Designing an antibody Fv against arginine--tRNA ligase

The target is arginine--tRNA ligase from an Actinomycetes bacterium, possibly a single domain of it: MRNVTPIIEHTAERELAMRVLQFDSAFWDTLDKYSPHRLCTYLYDLASSFSSFYEQCSVLKADSQDQRNSRLMLCDLTARVMQAGLGVLGIEAPEQM

The starting Fv, with each chain numbered sequentially, is: VH: EVQLVESGGGLVQPGGSLRLSCATSGFTFSDYEMSWVRQPPGKALEWLGFIDMLRYGETTEYSASVKGRFSISRDNSQSILYLQMNTLRAEDSATYYCARGGLLHYDMDYWGQGTSVTVSS VL: DIVMTQSPSSLAVSAGEKVTMSCKSSQSLLSILGFYDKLAWYQQKPGQSPKLLIYWASNRYSGVPDRFTGSGSGTDFTLTINGVQAEDLAVYYCKQNIRLRTFGGGTKLELK

Predicted starting complex, target first:
Amino acid sequence: MRNVTPIIEHTAERELAMRVLQFDSAFWDTLDKYSPHRLCTYLYDLASSFSSFYEQCSVLKADSQDQRNSRLMLCDLTARVMQAGLGVLGIEAPEQM
Amino acid sequence: EVQLVESGGGLVQPGGSLRLSCATSGFTFSDYEMSWVRQPPGKALEWLGFIDMLRYGETTEYSASVKGRFSISRDNSQSILYLQMNTLRAEDSATYYCARGGLLHYDMDYWGQGTSVTVSS
Amino acid sequence: DIVMTQSPSSLAVSAGEKVTMSCKSSQSLLSILGFYDKLAWYQQKPGQSPKLLIYWASNRYSGVPDRFTGSGSGTDFTLTINGVQAEDLAVYYCKQNIRLRTFGGGTKLELK
């Protein structure tokens, strides 16, 4: 499988990419500090960065195939991080059962 | 220009207490994780603990060597980081540094000059 | 409880030589997404505060000369100085930040 090379040109792309890369710290800090709030705040910020990216950096408006692939990769990584983070929060908050 | 300046070091008796300060400037202090690190004379660096940024609740964690004896706090309005050291022991004698965690990588990208603490009878 | 082991504890080299030093962690430092290892290198010159050289195992911090190269992954990491200069005489520390933070014991670099 060919690796996708990131192309970070727009401010919204850079912000989203940085948020994705920060997942590891959000995850481990949540566990080490027993602080679900830390992960919740991160996921909110990730979603906010994605919304800005989605609005400003359309995959359909990409200037090249490489830029299109880069934007699709950011979408995919964001979705996977959101799914993983929400899963952890669901495990950590089953008190209503 | 990012600056960190520690103060409050000195000579203290075993069992005593001391509070170190780290005055910061040149960045938005409340947006950054901050750490304390010490170095006994001629010895390796030892991380002591951190305090998280305001947005993440300013939560703290400590190394096992100081947990329960040392306390980190911050004053975001004055841009000052504190280290409260209680029940001091001879092995706490060291140069104490404050350091700022970078926003992306969280590695300590700016350090103060250090302040010296000597715990001696 | 991650243990960071550096070797050698000291080494002496002539100016212009290539130097390598080792840092080993007791656990993998690879991030969850697998894009980077959470390992940093610091330089501490005599009488000075430490300075960040390398973050994420191989990324040079701003202003760090090209002769400094970080490499490795997982549990085994190397700092290489390609063409040692007099101002590189220092103690070098590695540090993990995947679970809290832990420094290694340091490697002291001296000129012959």

All structures and binding effects here are computed predictions, and none has been measured.

The first variant changes VH arginine 55 to leucine, VH leucine 104 to isoleucine and VL arginine 99 to lysine. Predicted affinity is far lower, and the Fv cannot be placed reliably on the target. In the starting design, VH Arg55 forms a salt bridge with target Asp45, VL Arg99 forms one with Asp32, and VH Leu104 packs against Met18 and Leu21. Leucine cannot keep a salt bridge, but with three simultaneous mutations, no single one can be blamed. The start remains the working design.

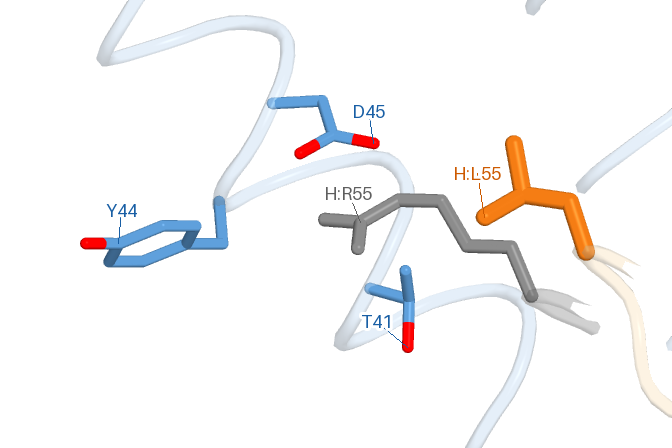
VH arginine 55 to leucine beside target Thr41, Tyr44 and Asp45, with the old side chain gray, the new one orange and target residues blue. The close-ups each come from a single predicted structure, whose polar contacts are dashed; a bond that most other predictions lack is treated as absent in the text.

Changing VH arginine 55 to tyrosine, VH tyrosine 56 to arginine and VH leucine 103 to proline gives a much weaker expected binder, again without a trustworthy binding mode. Tyr56 originally lies against target Arg38 and Thr41, so the exchange may put a positive charge near Arg38 while withdrawing one from Asp45. Proline could also distort CDR-H3, where the Leu103 backbone hydrogen bonds to target Gln22.

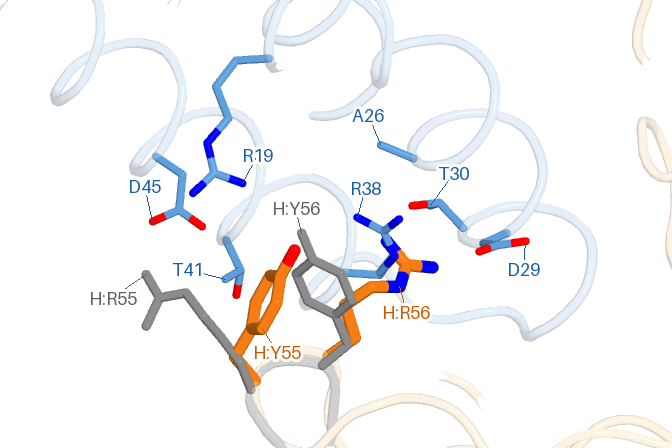
VH arginine 55 to tyrosine and tyrosine 56 to arginine, overlaid on the earlier design's pose near target Arg38, Thr41 and Asp45.

The next variant combines VH phenylalanine 50 to serine, VH leucine 103 to serine and VL tyrosine 36 to arginine. Predicted binding is sharply reduced, and the geometry becomes uncertain. In the working design, VH Phe50 rests on target Lys33, while VL Tyr36 touches Leu21 and hydrogen bonds to its backbone. Serine offers little packing surface, and arginine may be uncomfortable beside a leucine, though these effects cannot be separated.

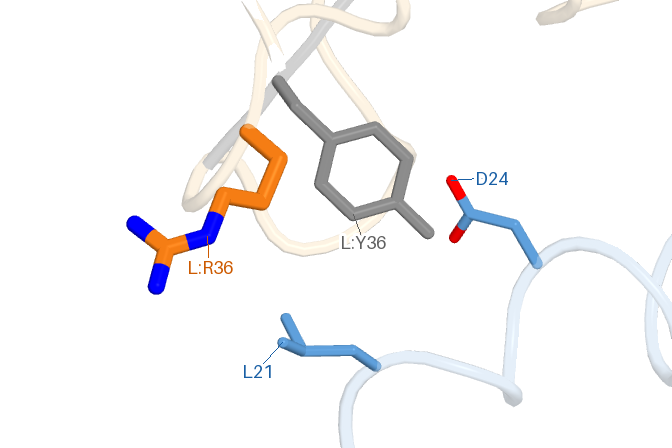
VL tyrosine 36 to arginine, with target Leu21 and Asp24.

Together, VH tyrosine 56 to leucine, VL isoleucine 32 to threonine and VL leucine 33 to methionine are predicted to destabilize the complex severely. No dependable model of the new contacts emerges. VL Ile32 normally nestles against target Phe23, Asp24, Phe27 and Trp28, with VL Leu33 on Val81. A small, polar threonine plausibly suits this largely aromatic patch poorly, although the other mutations may contribute.

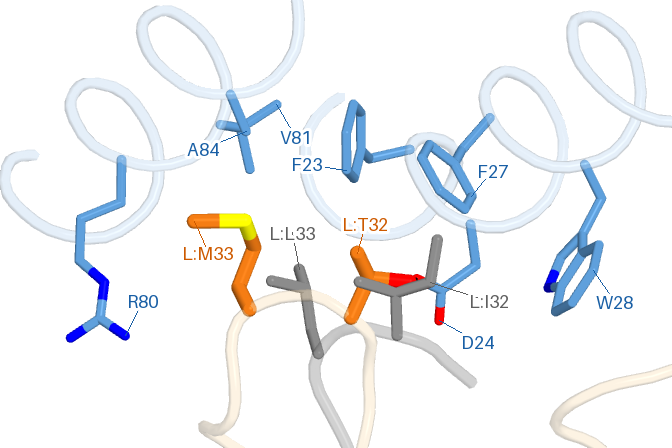
VL isoleucine 32 to threonine and leucine 33 to methionine, near target Phe23, Phe27, Trp28 and Val81.

With VL phenylalanine 35 to leucine alone, predicted affinity is higher. This CDR-L1 phenylalanine packs against target Leu21 and Leu77, whereas the leucine keeps Leu21 and reaches Met1. The site stays hydrophobic, and a smaller aliphatic side chain may fit more easily than a rigid ring. This variant becomes the working design.

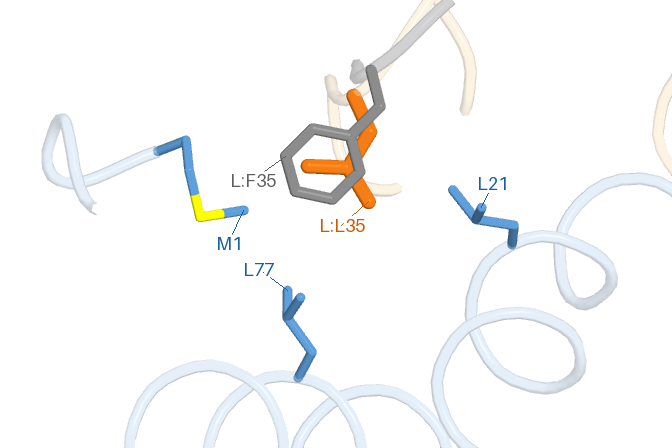
VL phenylalanine 35 to leucine, among target Met1, Leu21 and Leu77.

Adding VH leucine 104 to arginine, VL isoleucine 32 to asparagine and VL leucine 100 to isoleucine lowers predicted affinity greatly and leaves the docking unresolved. VL Leu100 only grazes target Asp32, so suspicion falls more naturally on the other two mutations. They introduce a charge where VH Leu104 meets target Met18 and Leu21, and a polar amide where VL Ile32 meets the aromatic patch.

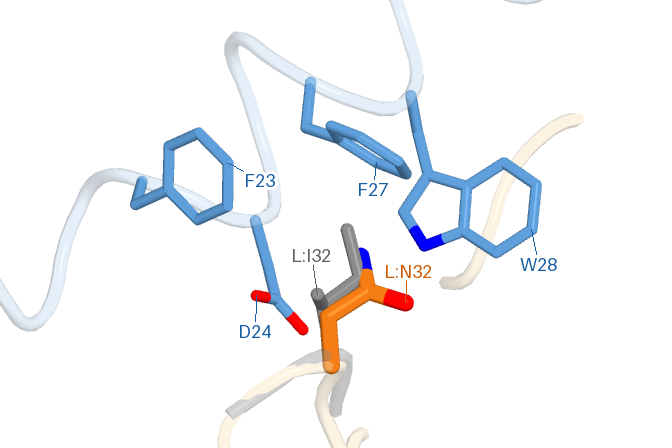
VL isoleucine 32 to asparagine, with target Phe23, Asp24, Phe27 and Trp28.

VL serine 31 to asparagine is expected to make a weaker binder. Serine sits against target Asp24, and asparagine keeps that contact while adding a hydrogen bond. However, the salt bridge between VL Lys38 and the same aspartate disappears. The new bond seems to come at the expense of a more valuable one, which shows why a mutation's neighbors need checking too.

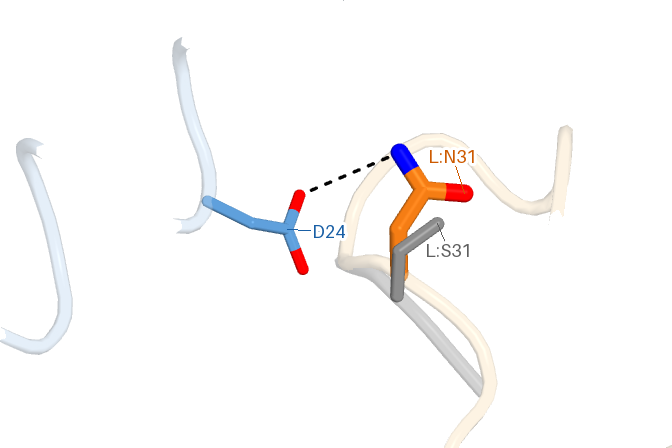
VL serine 31 to asparagine, next to target Asp24.

When VL leucine 35 is changed to arginine, predicted binding is drastically reduced, with no credible bound arrangement. The leucine lies against target Met1 and Leu21, whose side chains offer nothing to offset a charge. Since both phenylalanine and leucine are accommodated here, the position appears to need a nonpolar residue.

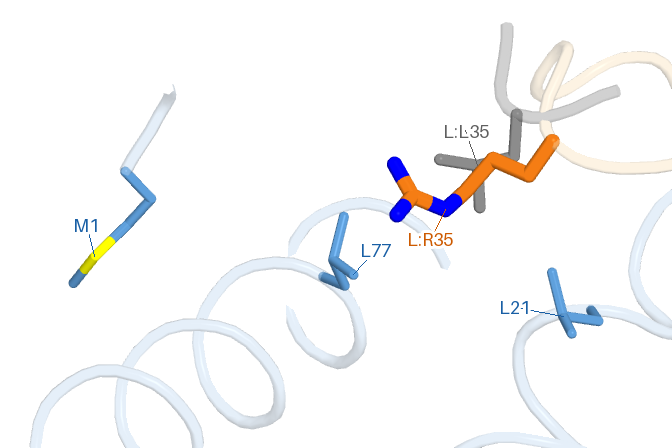
VL leucine 35 to arginine, with target Met1, Leu21 and Leu77.

VL arginine 99 to glycine is predicted to destabilize the complex greatly, and the Fv's position becomes doubtful. This CDR-L3 arginine both packs against target Trp28 and pairs with Asp32. Glycine can do neither and may also loosen the loop. Because the mutation stands alone, it is direct evidence that the prediction depends on Arg99.

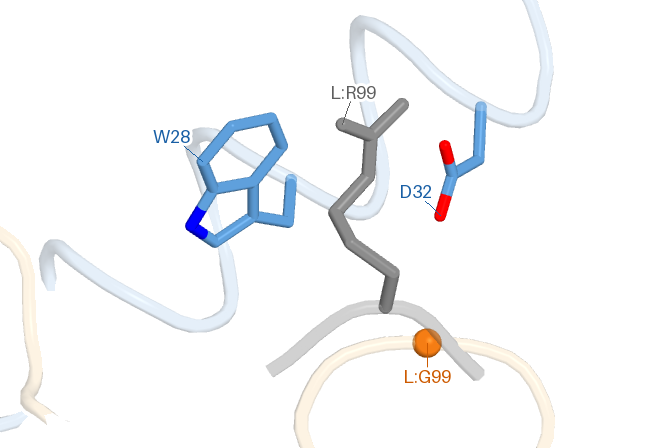
VL arginine 99 to glycine, beside target Trp28 and Asp32.

Predicted affinity is lower for VL tyrosine 36 to leucine. Leucine still touches target Leu21 but cannot make the tyrosine's hydrogen bond to its backbone. VL Ser31 also loses contact with Asp24, and VL Lys38 loses its bonds to Asp24 and Ser25. In this setting, the tyrosine seems to support the surrounding polar network.

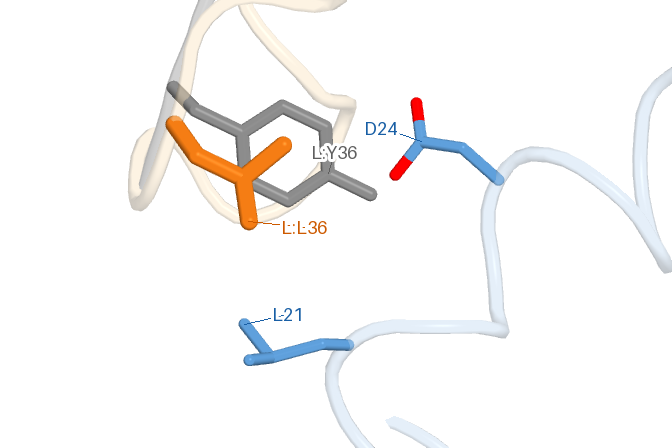
VL tyrosine 36 to leucine, near target Leu21 and Asp24.

VL isoleucine 98 to phenylalanine leaves predicted binding essentially unchanged. Either side chain rests against target Trp28, and neighboring VL Arg99 gains some packing on Asp32. There is evidently room for a ring but no clear benefit, so the working design keeps isoleucine.

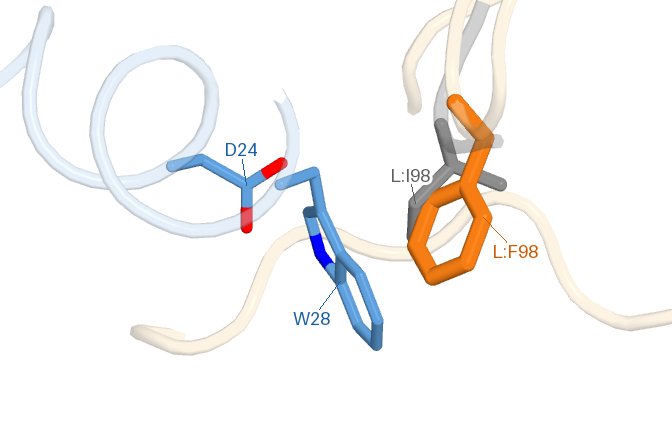
VL isoleucine 98 to phenylalanine, with target Asp24 and Trp28.

For VL isoleucine 32 to leucine, predicted affinity is about the same. Leucine retains the contacts with target Phe23, Phe27 and Trp28 and the backbone hydrogen bond to Asp24, giving up only the packing on Asp24. Considered alongside the variants containing threonine or asparagine, this suggests that hydrophobic bulk matters more than branching. Isoleucine stays.

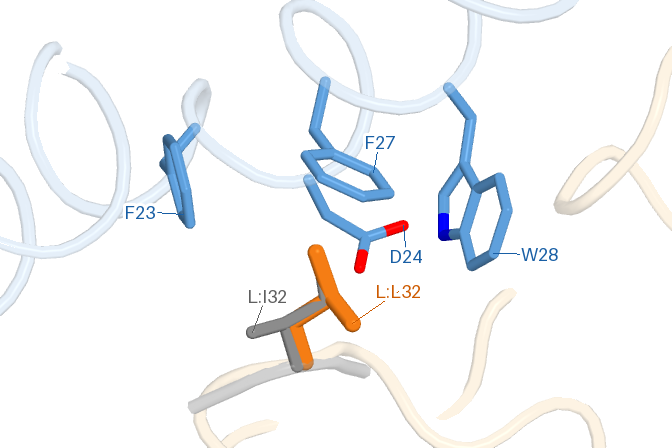
VL isoleucine 32 to leucine, with target Phe23, Asp24, Phe27 and Trp28.

Changing VH tyrosine 56 to histidine reduces predicted binding. Histidine keeps contact with target Arg38 and adds a hydrogen bond to it, while VH Glu61 gains packing on Lys33. The smaller ring no longer reaches target Thr41, however, and that lost coverage may outweigh the gains.

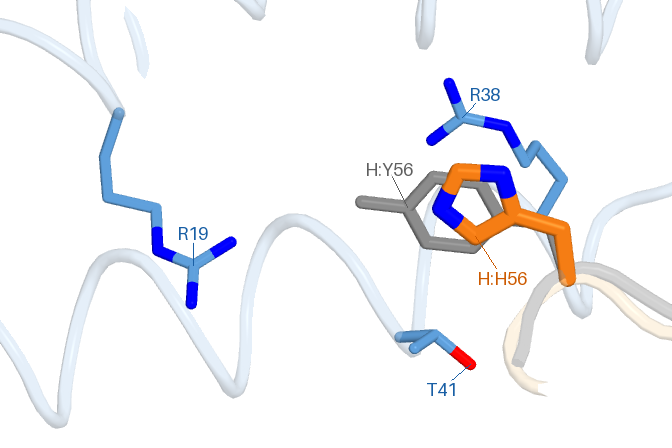
VH tyrosine 56 to histidine, near target Arg19, Arg38 and Thr41.

VL lysine 38 to arginine is predicted to stabilize the complex. Arginine preserves the lysine's salt bridge to target Asp24 and hydrogen bond to Ser25, and now also packs against Ser25. Elsewhere, VH Glu61 gains contact with target Lys33. The broad guanidinium group probably covers this polar site better than lysine's amine, and the mutation joins VL Leu35 in the working design.

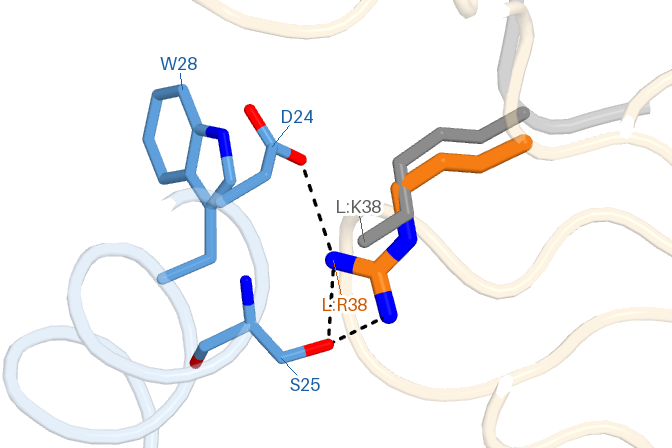
VL lysine 38 to arginine, with target Asp24, Ser25 and Trp28.

A variant with VH phenylalanine 50 to arginine, VH glycine 57 to arginine and VL tyrosine 36 to isoleucine is expected to be a stronger binder. VH Arg50 exchanges packing on target Lys33 for a salt bridge with Asp29, although it sits near Lys33's positive charge. VH Arg57 packs against and hydrogen bonds to target His37, which glycine scarcely reached. VH Thr59 gains packing on Lys33, and the VH Leu104 backbone bonds to Gln22. The unfavorable approach of VH Glu33 to Asp29 disappears, but VH Glu61 now comes close instead.

There are losses too: VL Ile36 only brushes target Leu21, and VL Ile32 gives up its Trp28 contact and backbone bond to Asp24. In this model, though, VL Arg38 hydrogen bonds to the Leu21 backbone, perhaps taking over the tyrosine's role. All three mutations are carried forward, and the credit belongs to the set.

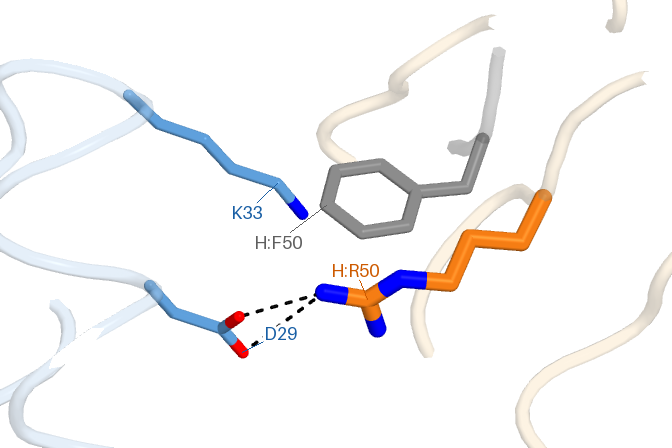
VH phenylalanine 50 to arginine, beside target Asp29 and Lys33.

This is the best design overall, with a confidently modelled interface and much higher predicted affinity than the start. It carries VH Arg50 and Arg57 and VL Leu35, Ile36 and Arg38: VH: EVQLVESGGGLVQPGGSLRLSCATSGFTFSDYEMSWVRQPPGKALEWLGRIDMLRYRETTEYSASVKGRFSISRDNSQSILYLQMNTLRAEDSATYYCARGGLLHYDMDYWGQGTSVTVSS VL: DIVMTQSPSSLAVSAGEKVTMSCKSSQSLLSILGLIDRLAWYQQKPGQSPKLLIYWASNRYSGVPDRFTGSGSGTDFTLTINGVQAEDLAVYYCKQNIRLRTFGGGTKLELK

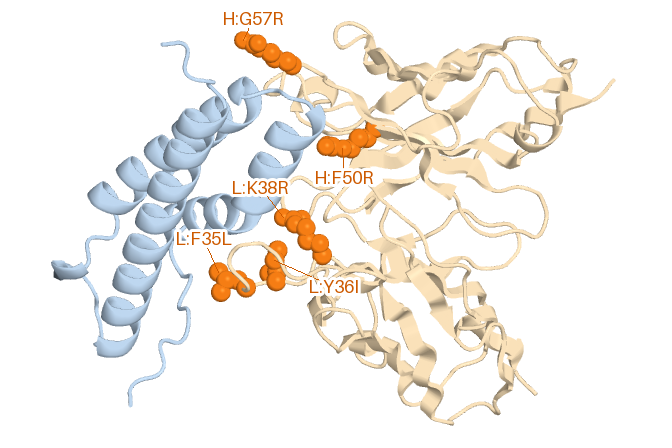
The whole final complex, with the target pale blue, the Fv pale orange and side chains that differ from the start as orange spheres.

On this helical target surface, the predictions favor arginines facing the aspartates: VL 38 at Asp24, VL 99 at Asp32, VH 55 at Asp45 and VH 50 at Asp29. Single mutations support the two VL positions, while the VH positions, including Arg57 at target His37, are tested only in combinations.

The predictions also favor nonpolar side chains over the hydrophobic patches: leucine at VL 35 against target Leu21 and Leu77, isoleucine or leucine at VL 32 against Phe23 and Phe27, and, less certainly, leucine at VH 104 against Met18. Tyrosine suits VH 56, spanning target Arg38 and Thr41, and serine suits VL 31. They disfavor charged or polar residues on the hydrophobic patches, removal of the VL Arg99 side chain, and new hydrogen bonds that cost a salt bridge or useful packing. Replacing VL Tyr36 is favored only in a design that also has the new arginines.